Our target is the cAMP-binding domain of CRP or a regulatory subunit of cAMP-dependent protein kinases, from Flavobacteriales.

Here is its sequence: MENYKKHLLNIVHLTEEQWNKIENVLVVKQFKKNEFILVPGEYSEDYFFVESGVIRSYTIDENGKEHVLQFGTENWIVSDRNSAFCKQQSKFYIQAIEDSTVVLLNEKLVDLIVSLNPEYLVAQNKLVQNHVRSLQDRINLLLGATAKTRYLEFIRLYPNQLSRIPQWMIASYLGITPESLSRVRKEIAHG

And here is our starting minibinder, 63 residues long: MTEEFKEIVQKNLAFVQAMLDELEESDDDDDDDDVTKSDIRFQVEVIHEQISDLLAEVEERSR

Every structure and outcome you'll meet is computed, with effects judged at the predicted interface, and none is measured.

## Design 1: I40T

Let's begin in the binder's second helix with I40T. The isoleucine rests against the target's L142 and G175, and threonine is smaller and more polar.

The prediction is essentially unchanged. T40 only grazes the target's L142 and L143, which suggests that a snug fit here is dispensable. The starting sequence remains the running best.

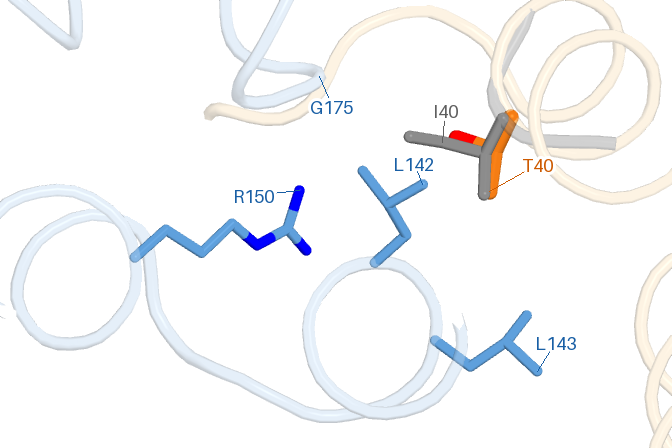
Here is I40T near the target's L142, L143, R150 and G175, with the old side chain gray, the new one orange and target residues blue, as in all the close-ups. Here and below, any dashes link polar atoms that lie close in one sampled model; the text follows the consensus of the predictions, so the two can differ.

## Design 2: L54S

Farther along that helix, L54 lies against the target's R81, V128, H131 and V132. What happens when L54S shrinks it to a serine?

We get neither a predicted gain nor a loss. Serine hardly reaches those residues, but the binder's E57, V58 and R61 pick up contacts with the target's V128, Q129 and Q124, respectively, and may compensate. We keep the leucine.

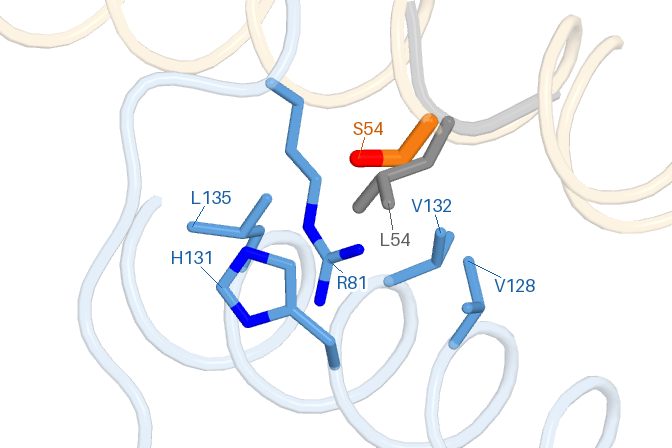
L54S appears among the target's R81, V128, H131, V132 and L135.

## Design 3: I51F and E57A

Now take two mutations in the second helix, I51F and E57A. I51 touches the target's L135 and Q136. E57 forms a salt bridge with target R81, leans on F85 and sits near the similarly charged E107.

Together they leave the prediction level, and neither is kept. F51 meets the target's V132 and L135, while A57 meets F85 and C86. Removing the glutamate takes away both an attraction and a repulsion, which might cancel.

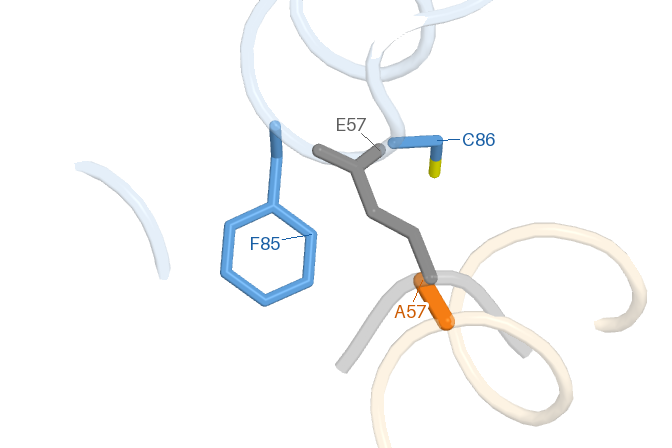
E57A is shown by the target's F85 and C86, with the old binder laid onto the new pose.

## Design 4: I40V and F42Y

I40V trims the side chain that touches the target's L142 and G175. Nearby, F42Y adds a hydroxyl to a ring lying against the target's T59, D61 and H67.

This design comes out about even with the running best, which stays. V40 holds on to target L142 alone, and Y42 hydrogen-bonds to T59 while still touching D61 and H67. That bond may simply replace one with water, for little net benefit.

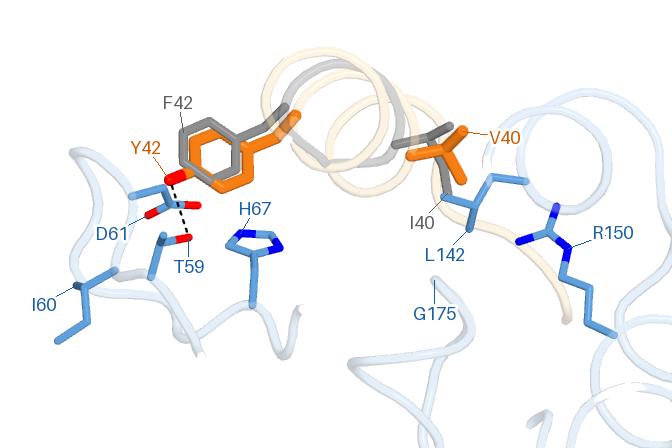
You see F42Y and I40V with target residues including T59, D61, H67 and L142.

## Design 5: D53E and E60Q

Still in the second helix, D53E lengthens an acid that only brushes the target's N82, and E60Q neutralizes one resting on the target's F85.

No real change is predicted, so we drop both. E53 now reaches target N82 and forms a salt bridge with K91, while Q60 stays on F85. That lysine already pairs with the binder's E49, so perhaps another partner adds little.

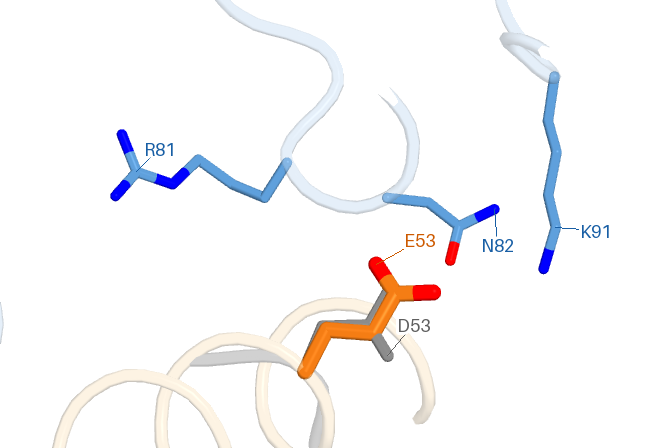
D53E sits beside the target's R81, N82 and K91.

## Design 6: N12F

Let's cross to the first helix, where N12 touches the target's Q136. N12F replaces its small polar amide with an aromatic ring.

The result is a predicted gain, and this becomes the running best. F12 keeps the contact with target Q136 and extends to I139 and N140. The likely reason is that a hydrophobic side chain helps cover I139, which the binder's V16, V44 and I47 also touch.

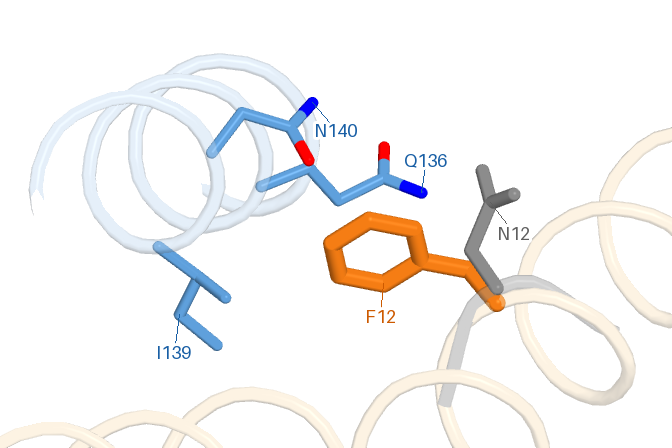
N12F faces the target's Q136, I139 and N140.

## Design 7: M1K and F42L

With F12 in place, we try M1K and F42L. M1, at the binder's tip, scarcely meets the target's Q129, whereas F42 spans the target's T59, D61 and H67.

The prediction hardly moves, and neither mutation goes forward. K1 finds no steady partner, and L42 touches only target H67. Apparently the interface can manage without a ring at position 42.

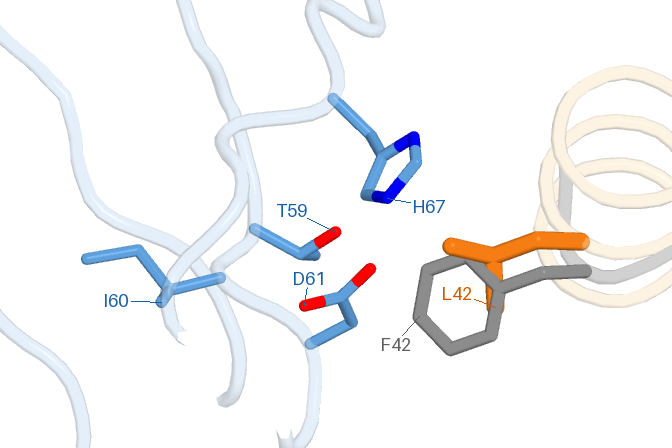
This is F42L, with the target's T59, I60, D61 and H67.

## Design 8: L54S

L54S returns, now on the binder carrying F12. As before, the leucine it replaces contacts the target's R81, V128, H131 and V132.

It's a predicted tie, so leucine stays. This time S54 hydrogen-bonds to target R81, and the binder's E57 to target Y47. Those polar contacts may offset the lost hydrophobic packing.

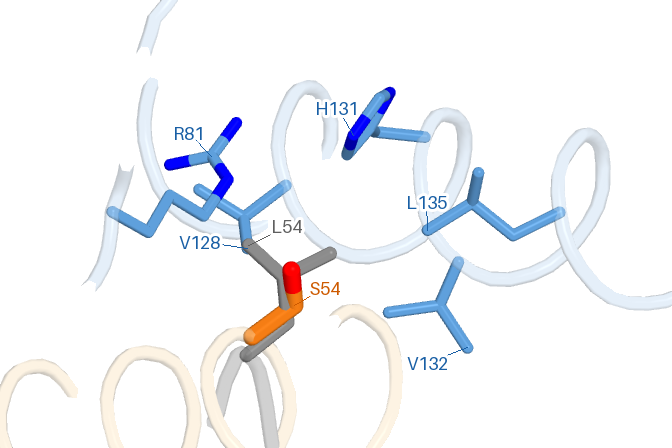
The target's R81, V128, H131, V132 and L135 are drawn around L54S.

## Design 9: F12L and L54R

F12L removes the ring lying across the target's Q136, I139 and N140. With it, L54R puts a positive charge where leucine meets the target's R81, V128, H131 and V132.

The pair brings no appreciable predicted gain or loss, and the running best stands. L12 touches only target Q136. R54 keeps the leucine's neighbors, probably through its long hydrocarbon stem, despite the like charge on R81. The contacts don't explain why these apparent drawbacks cost so little.

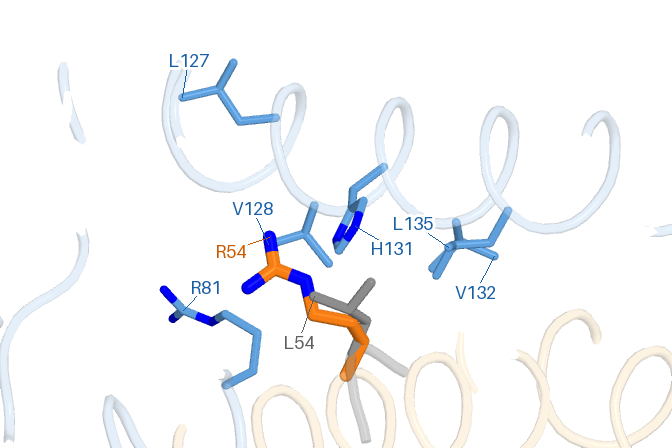
L54R is shown with target residues including R81, V128, H131 and V132.

## Design 10: I40V

Here is I40V by itself, taking one carbon from the isoleucine beside the target's L142 and G175.

Predicted binding holds steady, and we stay with isoleucine. Valine keeps target L142 and lets go of G175. As with threonine, the lost reach seems to matter little.

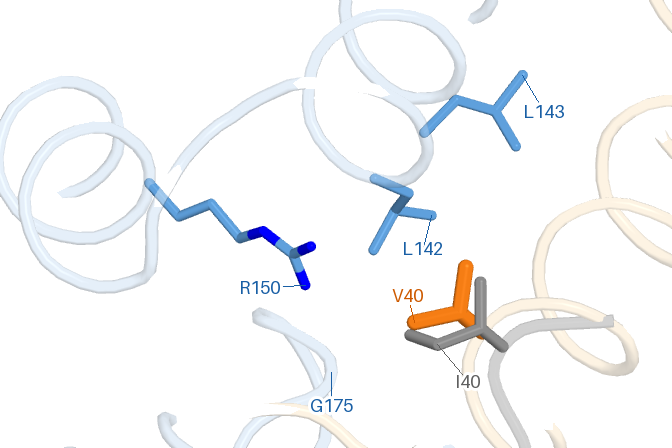
I40V lies near the target's L142, L143, R150 and G175.

## Design 11: D33E

Now look at the loop between the binder's helices. D33 makes a backbone hydrogen bond to the target's S180 and a salt bridge with R183. D33E keeps the charge on a longer side chain.

The computed outcome is much the same, and aspartate stays. E33 gives up both interactions and only skims the target's T177 and S180. Perhaps such contacts contribute little from a loop that can rearrange.

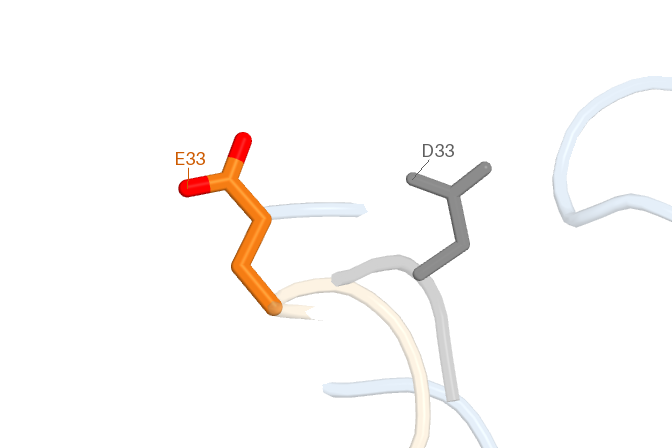
D33E is shown with the old binder laid onto the new pose, and no target residue is near enough to draw.

## Design 12: E60D

Near the end of the second helix, E60D shortens the glutamate that leans on the target's F85.

The predicted effect is neutral, so the running best is unchanged. D60 still touches F85, as glutamine did, suggesting that this contact isn't particular about length or charge.

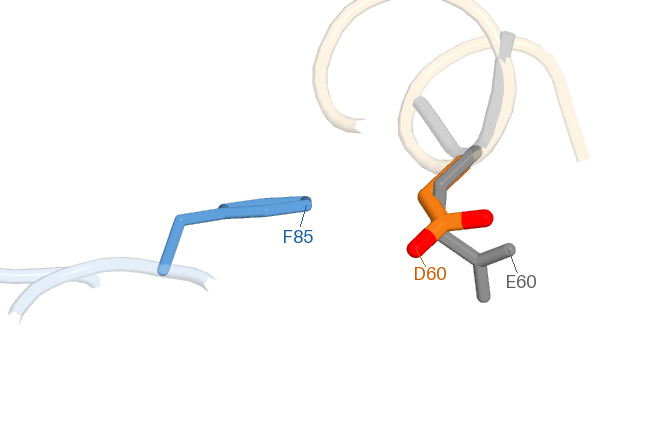
Here is E60D next to the target's F85.

## Design 13: Q43L and V58L

This design puts two leucines into the second helix, Q43L and V58L. Q43 lies against the target's H67 and hydrogen-bonds both to it and to the backbone of S172. V58 touches the target's V128.

We get a predicted gain, and both mutations enter the running best. L43 loses the hydrogen bonds but nestles against the target's H67 and L142, while L58 spreads over N125, V128 and Q129. Burying more nonpolar surface plausibly explains it, though we can't say which mutation deserves the credit.

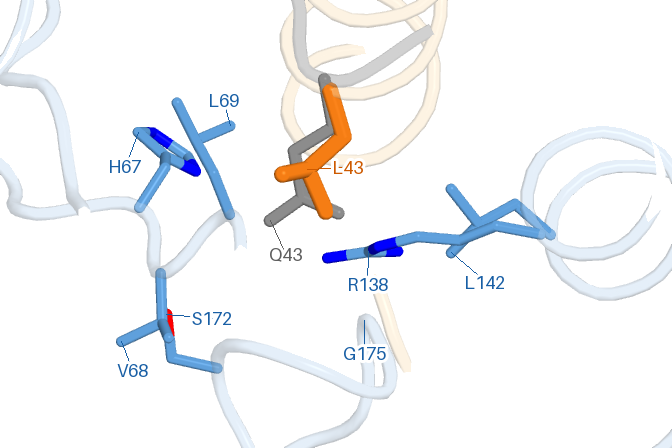
Q43L appears with target residues including H67, L142 and S172.

## Design 14: F42Y and Q50D

On that background, F42Y again alters the ring against the target's T59, D61 and H67. It comes with Q50D, which puts a short acid in the middle of the second helix, where glutamine rests on the target's F92.

The predicted loss is large, and both mutations are discarded. Y42 keeps the same neighbors, but D50 leaves target F92 and hydrogen-bonds to H131. The whole binder shifts, with its F5, V9 and I40 losing the target's R133, V132 and G175, respectively. Since tyrosine was tolerated in design 4, suspicion falls on the aspartate.

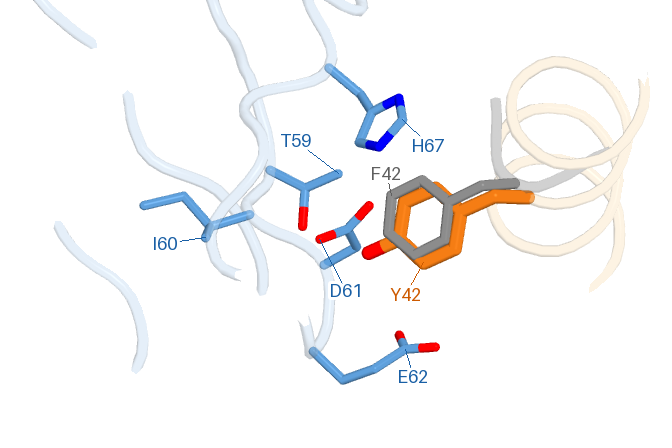
F42Y is drawn with the target's T59, I60, D61, E62 and H67.

## Design 15: Q50D

Now Q50D comes alone, replacing the glutamine on the target's F92 while the binder keeps F42.

By itself it produces a large predicted loss, so glutamine stays. D50 loses target F92 and makes only glancing contact with R81, H131 and L135. Elsewhere, first-helix contacts rearrange, and the binder's D33 loses its salt bridge to target R183. Aspartate is probably too short to reach F92, and may leave a charge partly buried without a good partner.

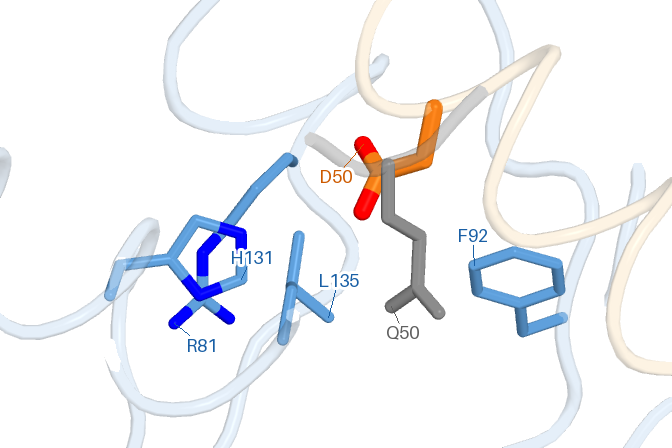
Q50D sits among the target's R81, F92, H131 and L135.

## Design 16: V46I

One helical turn away, V46 touches the target's L69 and F92. V46I makes it one carbon larger.

The prediction stays about where it was, and we keep valine. I46 meets the same target residues, so there seems to be room for the extra carbon but nothing new for it to reach.

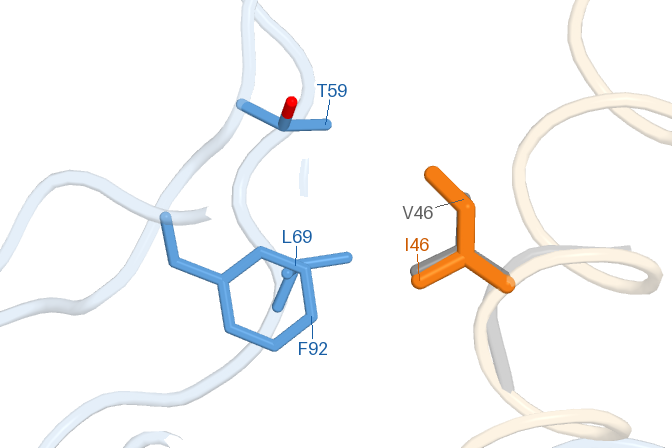
V46I is shown beside the target's T59, L69 and F92.

## What this target wants

The best design overall is design 13, which carries N12F, Q43L and V58L and shows a large predicted gain over the start.

Here is its sequence: MTEEFKEIVQKFLAFVQAMLDELEESDDDDDDDDVTKSDIRFLVEVIHEQISDLLAELEERSR

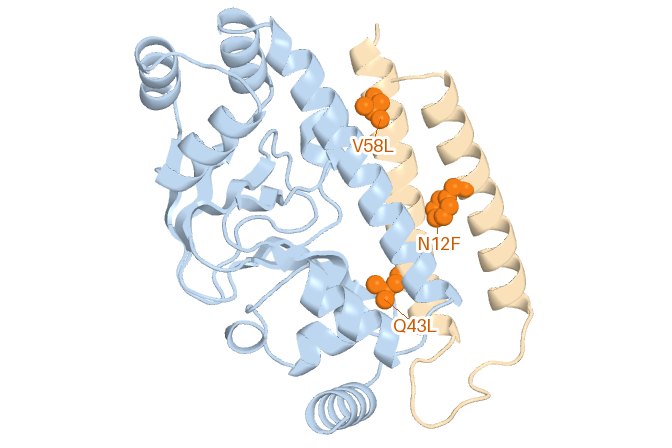
The whole final complex has the target in pale blue, the binder in pale orange and the side chains that differ from the start as orange spheres.

So what should you take away? The modelled interface is confident, and the binder's second helix carries most of it. Its V44, I47 and I51 line the target helix bearing L135, I139, L142 and L143, while V46 and Q50 cover target F92. From the first helix, F5, V9, F12, V16 and M19 follow the target from Q129 to L143. Many of these binder positions were never varied, so their roles rest on the structure alone.

The predictions favor extending this hydrophobic face. At binder position 12, phenylalanine improves on asparagine, and leucine may also serve, though it appeared only alongside L54R. Leucines at 43 and 58 are favored as a pair. Positions 40, 42, 54 and 60 look forgiving, and 46 accepts valine or isoleucine. Designs that added a hydrogen bond or salt bridge at 42, 53 or 54 showed no predicted gain.

Above all, the predictions favor keeping the long, neutral glutamine at binder position 50 against the target's F92, and avoiding aspartate there.